Interviewer: The target is an ATP-dependent zinc protease from Rhodospirillales.

Target sequence: MTEKQALIGWREWLSLPALGIERIKAKTDTGARTSALHAMNISPFDHEGALWVAFEVAPHSGGVRDRARIQCRAPVRDHRPVKSSSGHAQDRFVITTPVVLGARHFEIELTLTNRAEMGFEMLFGRTALRAGRFLVHPSRSFLLSPRQGR

Starting binder: SSEAERRQRLTNAFYRKYFKLKREAKAKGADKEDIKLILRILMENMNKVSLAEFRRKVEEALQ

Co-folded model of the target and the binder:
Amino acid sequence: MTEKQALIGWREWLSLPALGIERIKAKTDTGARTSALHAMNISPFDHEGALWVAFEVAPHSGGVRDRARIQCRAPVRDHRPVKSSSGHAQDRFVITTPVVLGARHFEIELTLTNRAEMGFEMLFGRTALRAGRFLVHPSRSFLLSPRQGR
Amino acid sequence: SSEAERRQRLTNAFYRKYFKLKREAKAKGADKEDIKLILRILMENMNKVSLAEFRRKVEEALQ
């Protein structure tokens, strides 16, 4: 094994600092090319001649009903059909954003979806795994992130 | 409702066309002002004209 690859759990806590999200629980998903973020109130707008999107994220905090809604804005990279693991395609806005996971800081493409996966507001896809240079342990959790409530 | 779903599909199609036209314009040397114009035409015409009419308006504006 080279020193450049890191082993991560099948789920991890990570940060999306440009979106103001300090901690979000993500499930790795090698069945998905592109990462996905569950977002509400997805609203495109013109910002100084560029297409932007405003949206809200309510990351799971470990508490049952006290999920803060974080208001996010980002420039839109693309809008394209994206297949879920079930095979259904849905058109999604795509953004690019930095991720912090453990000691690693890297950029990913992130699709915005109004459909949640149970227990996870973020799916961490193959391109993100490659960008961060990760290998996934299928049976371990939170290998690079401090354990937070399940 | 089925009307809301149809409108959403059309909205999605306009955004896909916008990114396609933006890429095509950049390949032909469009500057930042040209790109801003494409977005303005999108916002003024989305769900109000056909996709073909939208493309035509963009092509005319960038000539």
């Amino acid at each position: 094994m080279t020193e450049k690859q890191a082993l991560i759990g099948w789920r991890e806590w990570l940060s999306l600092p440009a979106l103001g999200i300090e901690r979000i629980k993500a499930k790795t998903d090698t069945g998905a090319r592109t990462s996905a973020l569950h977002a509400m109130n997805i609203s495109p707008f013109d910002h100084e001649g560029a297409l932007w999107v405003a949206f809200e994220v309510a990351p799971h905090s470990g508490g049952v009903r006290d999920r803060a809604r974080i208001q996010c804005r980002a420039p839109v990279r693309d809008h394209r059909p994206v297949k879920s693991s079930s095979g259904h395609a849905q058109d999604r806005f795509v953004i690019t954003t930095p991720v912090v996971l453990g000691a690693r800081h890297f950029e990913i493409e992130l699709t915005l979806t109004n459909r949640a996966e149970m227990g996870f507001e973020m799916l961490f896809g193959r391109t993100a795994l490659r960008a961060g240079r990760f290998l996934v342990h299928p049976s371990r959790s939170f290998l690079l992130s401090p354990r937070q409530g399940r | 409702s089925s009307e809301a779903e149809r409108r959403q599909r059309l909205t999605n199609a306009f955004y896909r066309k916008y990114f396609k036209l933006k890429r095509e314009a950049k390949a032909k040397g469009a500057d930042k002002e040209d790109i801003k114009l494409i977005l303005r035409i999108l916002m003024e015409n989305m769900n109000k004209v056909s996709l073909a009419e939208f493309r035509r308006k963009v092509e005319e504006a960038l000539q």

Designer: Every structure and effect described here comes from computational prediction, not measurement.

Interviewer: Could Arg16→Met, Phe19→His and Leu39→Gln cost the binder some of its grip?

Designer: Yes, the predicted grip loosens sharply. In the starting design, our template, Arg16 and Phe19 sit on the first helix. Arg16 forms a salt bridge with target Asp91, and Phe19 lies against target Leu51 and the stretch from Val76 to His79. Leu39, on the second helix, covers target Asp46, Gly49, Ala50 and Leu51. The variant has no reliable pose, perhaps because it gives up both charge pairing and nonpolar packing.

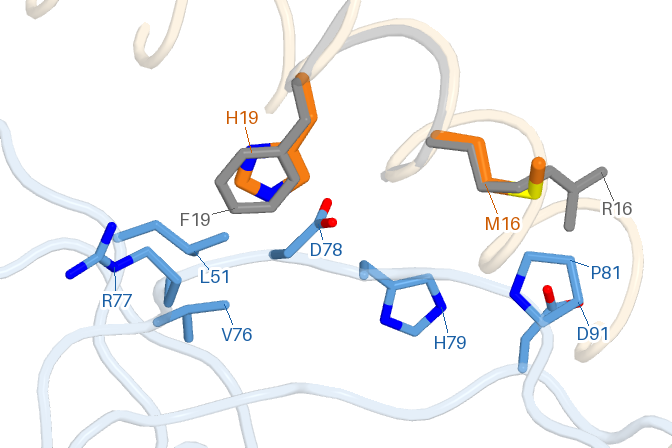
Phe19→His and Arg16→Met overlaid on the template's pose, with old side chains gray, new ones orange and target residues, including Leu51, His79 and Asp91, blue. Each close-up shows one of several predicted models, with close polar atoms joined by dashes; the discussion ignores those that don't recur across predictions.

Interviewer: Would Arg16→Asn, Tyr18→Ala and Phe19→Leu tighten or loosen the binder's grip?

Designer: Loosen it greatly, in the model. Asparagine cannot keep the salt bridge, alanine lacks the first-helix ring that rests on target Leu51, and leucine offers less surface than phenylalanine. Any of these could contribute.

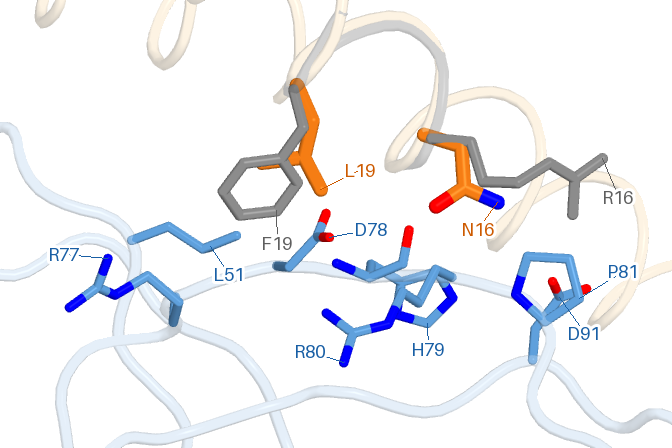
Phe19→Leu and Arg16→Asn overlaid on the template's pose, near target Leu51, His79 and Asp91.

Interviewer: If the binder carried Arg16→Lys and Leu39→Thr, would binding get stronger?

Designer: No, it is predicted to weaken. Lysine keeps the charge but has less reach toward target Asp91, while the small, polar threonine may cover target Leu51 poorly. The pose is too uncertain to confirm either idea.

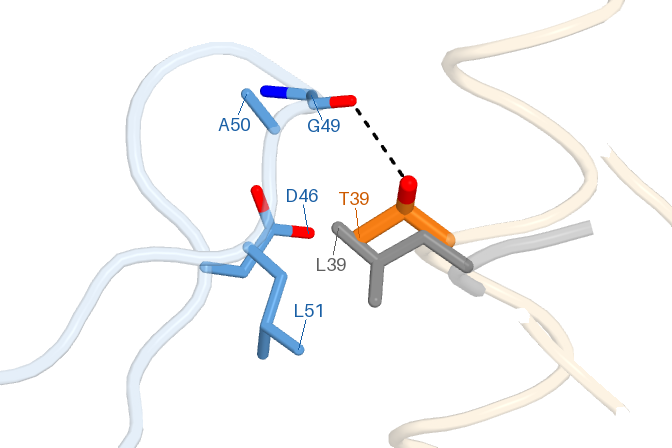
Leu39→Thr beside target Asp46, Gly49, Ala50 and Leu51.

Interviewer: What does Leu39→Arg alone do to binding?

Designer: It weakens predicted binding severely. Although target Asp46 offers an opposite charge nearby, no convincing pose emerges. I infer that this binder position needs a side chain that packs against the largely nonpolar patch from target Gly49 to Leu51.

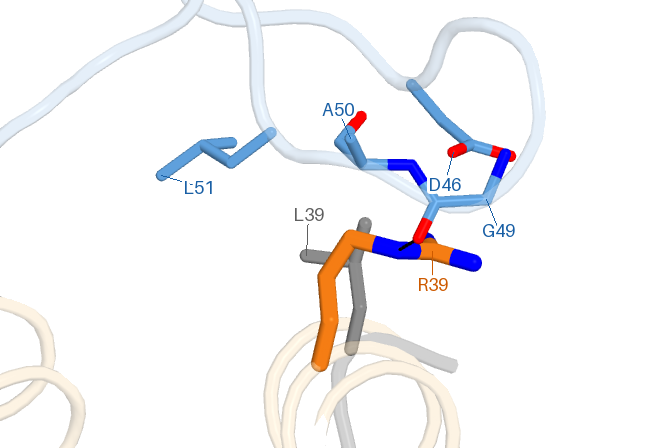
Leu39→Arg beside target Asp46, Gly49, Ala50 and Leu51.

Interviewer: Suppose Asn12→Gln and Phe19→Met were introduced into the binder. What would happen?

Designer: Binding is expected to weaken. In the template, Asn12 on the first helix hydrogen-bonds to target His79 and Asp91. The variant sits differently: Gln12 bonds to the backbone of target Leu51 and Val76, and Met19 only grazes target Asp46. Either the longer amide or the missing ring might unsettle the original arrangement.

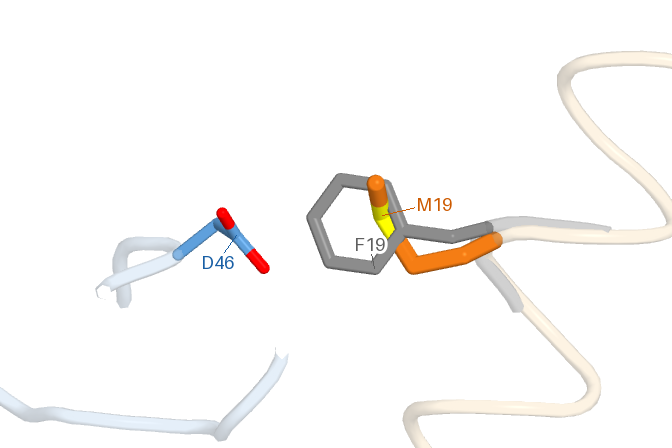
Phe19→Met near target Asp46, with the template overlaid on the variant's pose.

Interviewer: Could Phe19→Met, Leu39→Arg and Met43→Arg cost the binder some grip?

Designer: Yes, a great deal of its predicted grip. Met43, on the second helix, only brushes target Phe45, Asp46 and Leu51 in the template. The variant cannot be placed reliably, and since Leu39→Arg is already damaging alone, we learn little about the other substitutions.

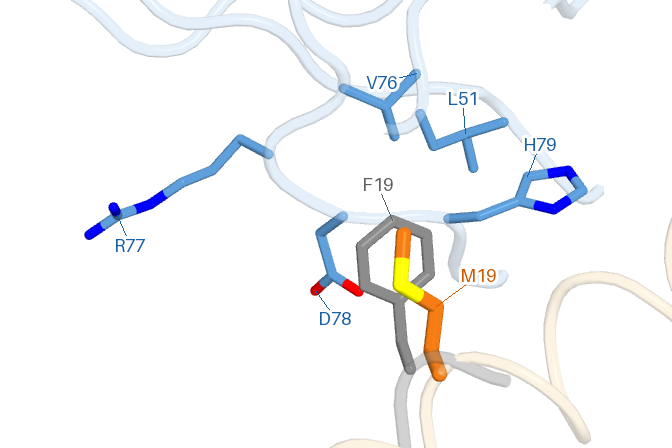
Phe19→Met beside target Leu51 and Val76 through His79.

Interviewer: Would Arg16→Lys with Leu39→His tighten or loosen the binder's grip?

Designer: Loosen it, according to the prediction. Histidine puts a fairly polar ring where leucine meets target Leu51, which may suit that patch poorly. But the pose is unclear, and lysine at binder position 16 could share the blame.

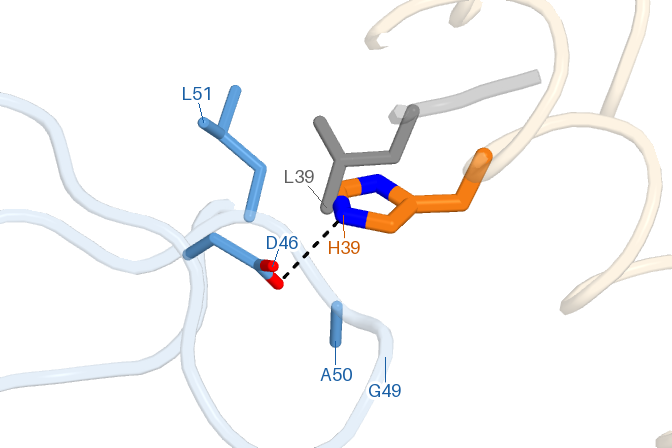
Leu39→His beside target Asp46, Gly49, Ala50 and Leu51.

Interviewer: If the binder carried Arg23→Trp, Leu39→Glu and Met43→Leu, would it bind more strongly?

Designer: No, modelled binding is far weaker. The template's Arg23, on the first helix, lightly touches target Asp78, and tryptophan removes its positive charge. Glutamate meanwhile adds a negative charge near target Asp46. Both seem ill suited to these acidic spots, though there is no dependable pose to check.

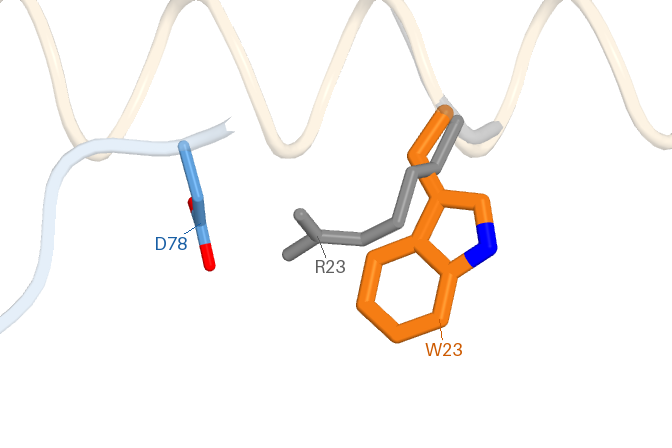
Arg23→Trp overlaid on the template's pose, near target Asp78.

Interviewer: What do Asn12→Lys, Phe19→Val and Lys36→Arg in the binder do to binding?

Designer: They weaken it in the prediction, leaving the placement uncertain. Lys36, on the second helix, rests against target Gly49, and arginine is a conservative replacement. I suspect the loss of Asn12's hydrogen bonds, or valine being too short to span the surface under Phe19.

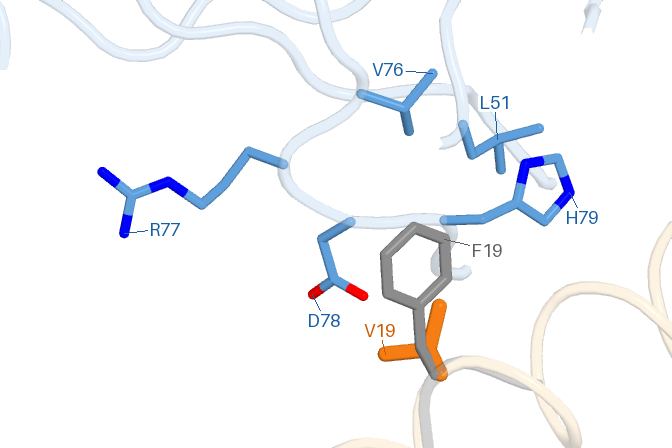
Phe19→Val overlaid on the template's pose, near target Leu51 and Val76 through His79.

Interviewer: Suppose the binder had Tyr15→Leu. What would happen to its binding?

Designer: It is predicted to improve, and this variant becomes the template. Tyr15, on the first helix, contacts target Pro44, Leu51, His79 and Phe93, whereas leucine keeps only His79 and Phe93. A smaller nonpolar side chain may fit more comfortably, but the contacts alone don't explain the gain.

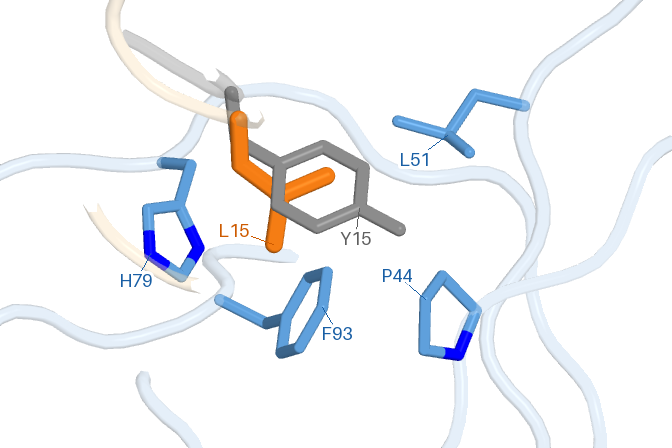
Tyr15→Leu among target Pro44, Leu51, His79 and Phe93.

Interviewer: Could Asn12→Ser, Leu39→Arg and Met43→Tyr cost the binder some grip?

Designer: Yes, the computed grip loosens drastically, with no trustworthy pose. Serine may be too short to keep the hydrogen bond to target His79, and arginine again replaces the leucine against target Leu51. The accompanying substitutions do not rescue Leu39→Arg.

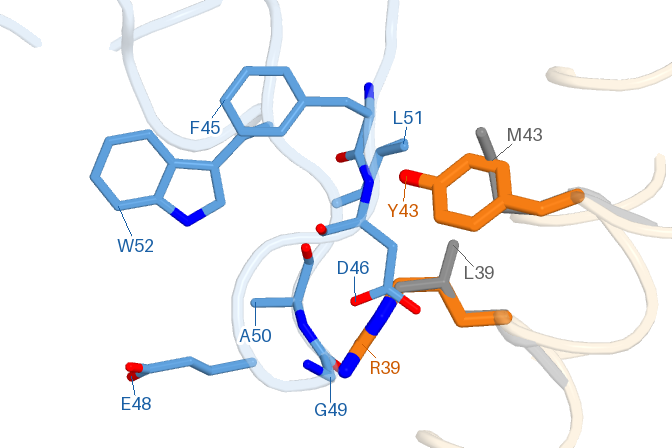
Leu39→Arg and Met43→Tyr overlaid on the template's pose, near target Phe45, Asp46 and Leu51.

Interviewer: Would Asn12→Asp tighten or loosen the binder's grip?

Designer: Tighten it, the model predicts, so Asp12 joins the template. Like asparagine, it hydrogen-bonds to target His79 and lies against target Asp91, but now like charges sit close together. A charged partner may make the bond to histidine favorable enough to outweigh that repulsion.

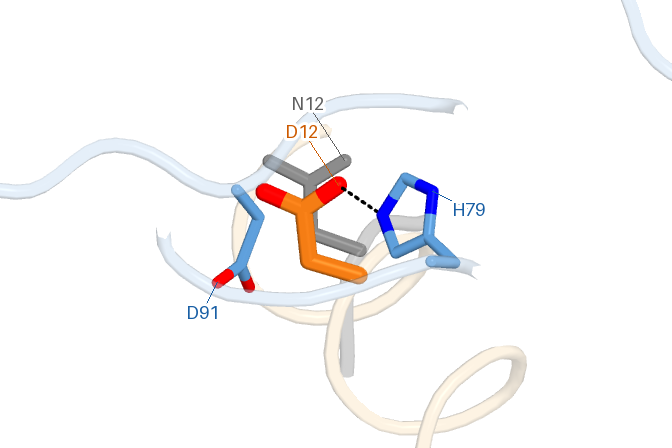
Asn12→Asp beside target His79 and Asp91.

Interviewer: If the binder carried Phe19→Lys and Lys36→Ser, would binding get stronger?

Designer: No, it is expected to weaken greatly, and no clear pose remains. A flexible, charged lysine is probably a poor substitute for the ring against target Leu51 and Val76, even with target Asp78 nearby. Serine may also fall short of target Gly49.

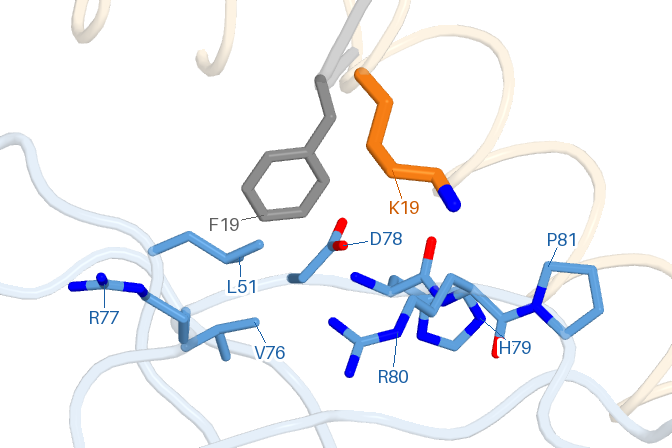
Phe19→Lys overlaid on the template's pose, near target Leu51 and Val76 through Pro81.

Interviewer: What do Asp31→Ser, Leu39→Phe and Met43→Lys in the binder do to binding?

Designer: They strengthen predicted binding, and all enter the template. Phe39 covers the same target residues as leucine with a broader nonpolar face. Lys43 replaces methionine's glancing contacts with a salt bridge to target Asp46, and the binder's unchanged Arg23 gains one to target Asp78. Position 31, in a binder loop, makes no lasting contact before or after. Packing and charge pairing could both help, but no single substitution can take the credit.

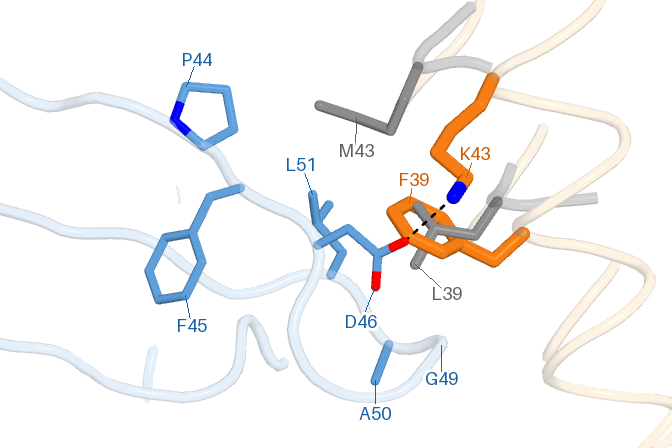
Leu39→Phe and Met43→Lys beside target Pro44 through Asp46 and Gly49 through Leu51.

Interviewer: Suppose Ala4→Arg, Lys32→Ser and Phe39→Tyr were introduced into the binder. What would happen?

Designer: Predicted binding changes little, so the template stays. Tyr39 keeps the ring's packing and adds a hydrogen bond to target Asp46, while binder Tyr18 loses contact with target Leu51. Those effects may cancel. Positions 4 and 32, on the first and second helices, have no consistent target contact either way.

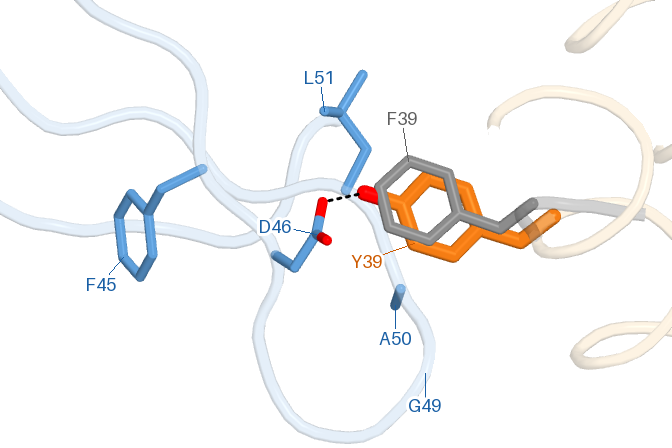
Phe39→Tyr beside target Asp46, Gly49, Ala50 and Leu51.

Interviewer: Could Tyr18→Phe and Ile35→Met cost the binder some grip?

Designer: No, the modelled grip tightens, and both are kept. Phe18 rests on target Leu51 as tyrosine does, suggesting the hydroxyl is unnecessary against this nonpolar side chain. Position 35, on the second helix, has no stable target contact with either residue. The contacts leave the gain unexplained.

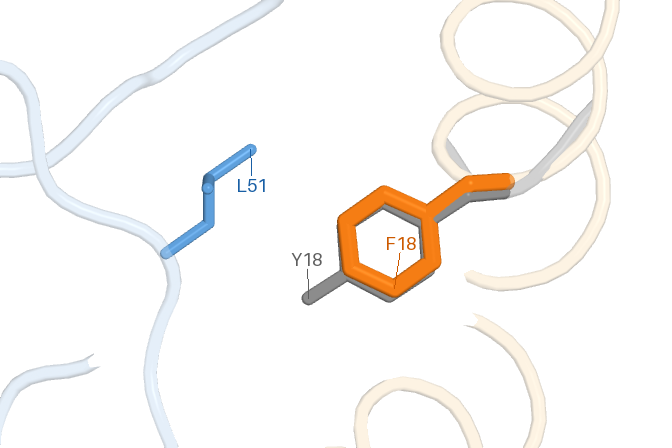
Tyr18→Phe beside target Leu51.

Interviewer: Which design comes out best overall?

Designer: That last variant, with a confidently modelled interface and far better predicted binding than the start. It carries Asn12→Asp, Tyr15→Leu, Tyr18→Phe, Asp31→Ser, Ile35→Met, Leu39→Phe and Met43→Lys.

Final binder: SSEAERRQRLTDAFLRKFFKLKREAKAKGASKEDMKLIFRILKENMNKVSLAEFRRKVEEALQ

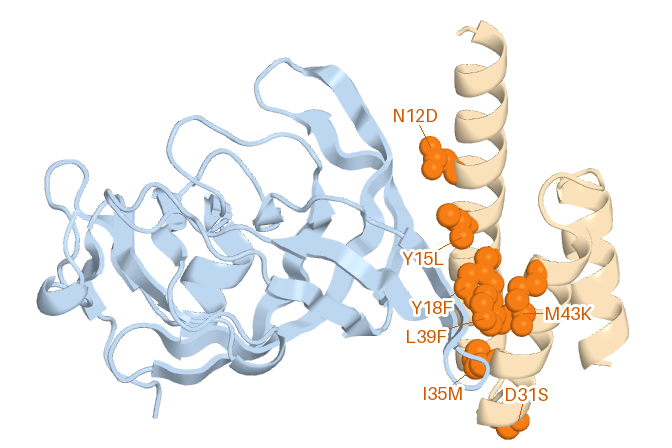
The final complex, with the target pale blue, the binder pale orange and side chains that differ from the start as orange spheres.

Interviewer: What does this target want from a binder?

Designer: The predictions favor a nonpolar core around target Leu51, made of binder Phe18, Phe19 and Phe39, with tyrosine apparently tolerated at 39. Beside it, they favor leucine at 15 against target His79 and Phe93, and aspartate at 12 hydrogen-bonding to His79. Only those two gains are isolated by single substitutions.

Around the core, the favored design pairs positive side chains with the target's acids: binder Arg16 with Asp91, Arg23 with Asp78 and Lys43 with Asp46. Binder Lys36 rests on target Gly49.

The predictions argue against charged or strongly polar residues at binder position 39, most directly arginine. Every variant replacing Phe19 or Arg16 also fares worse, though always alongside other substitutions. Positive charge appears most useful at the edge of this interface, with the nonpolar packing at its center left intact.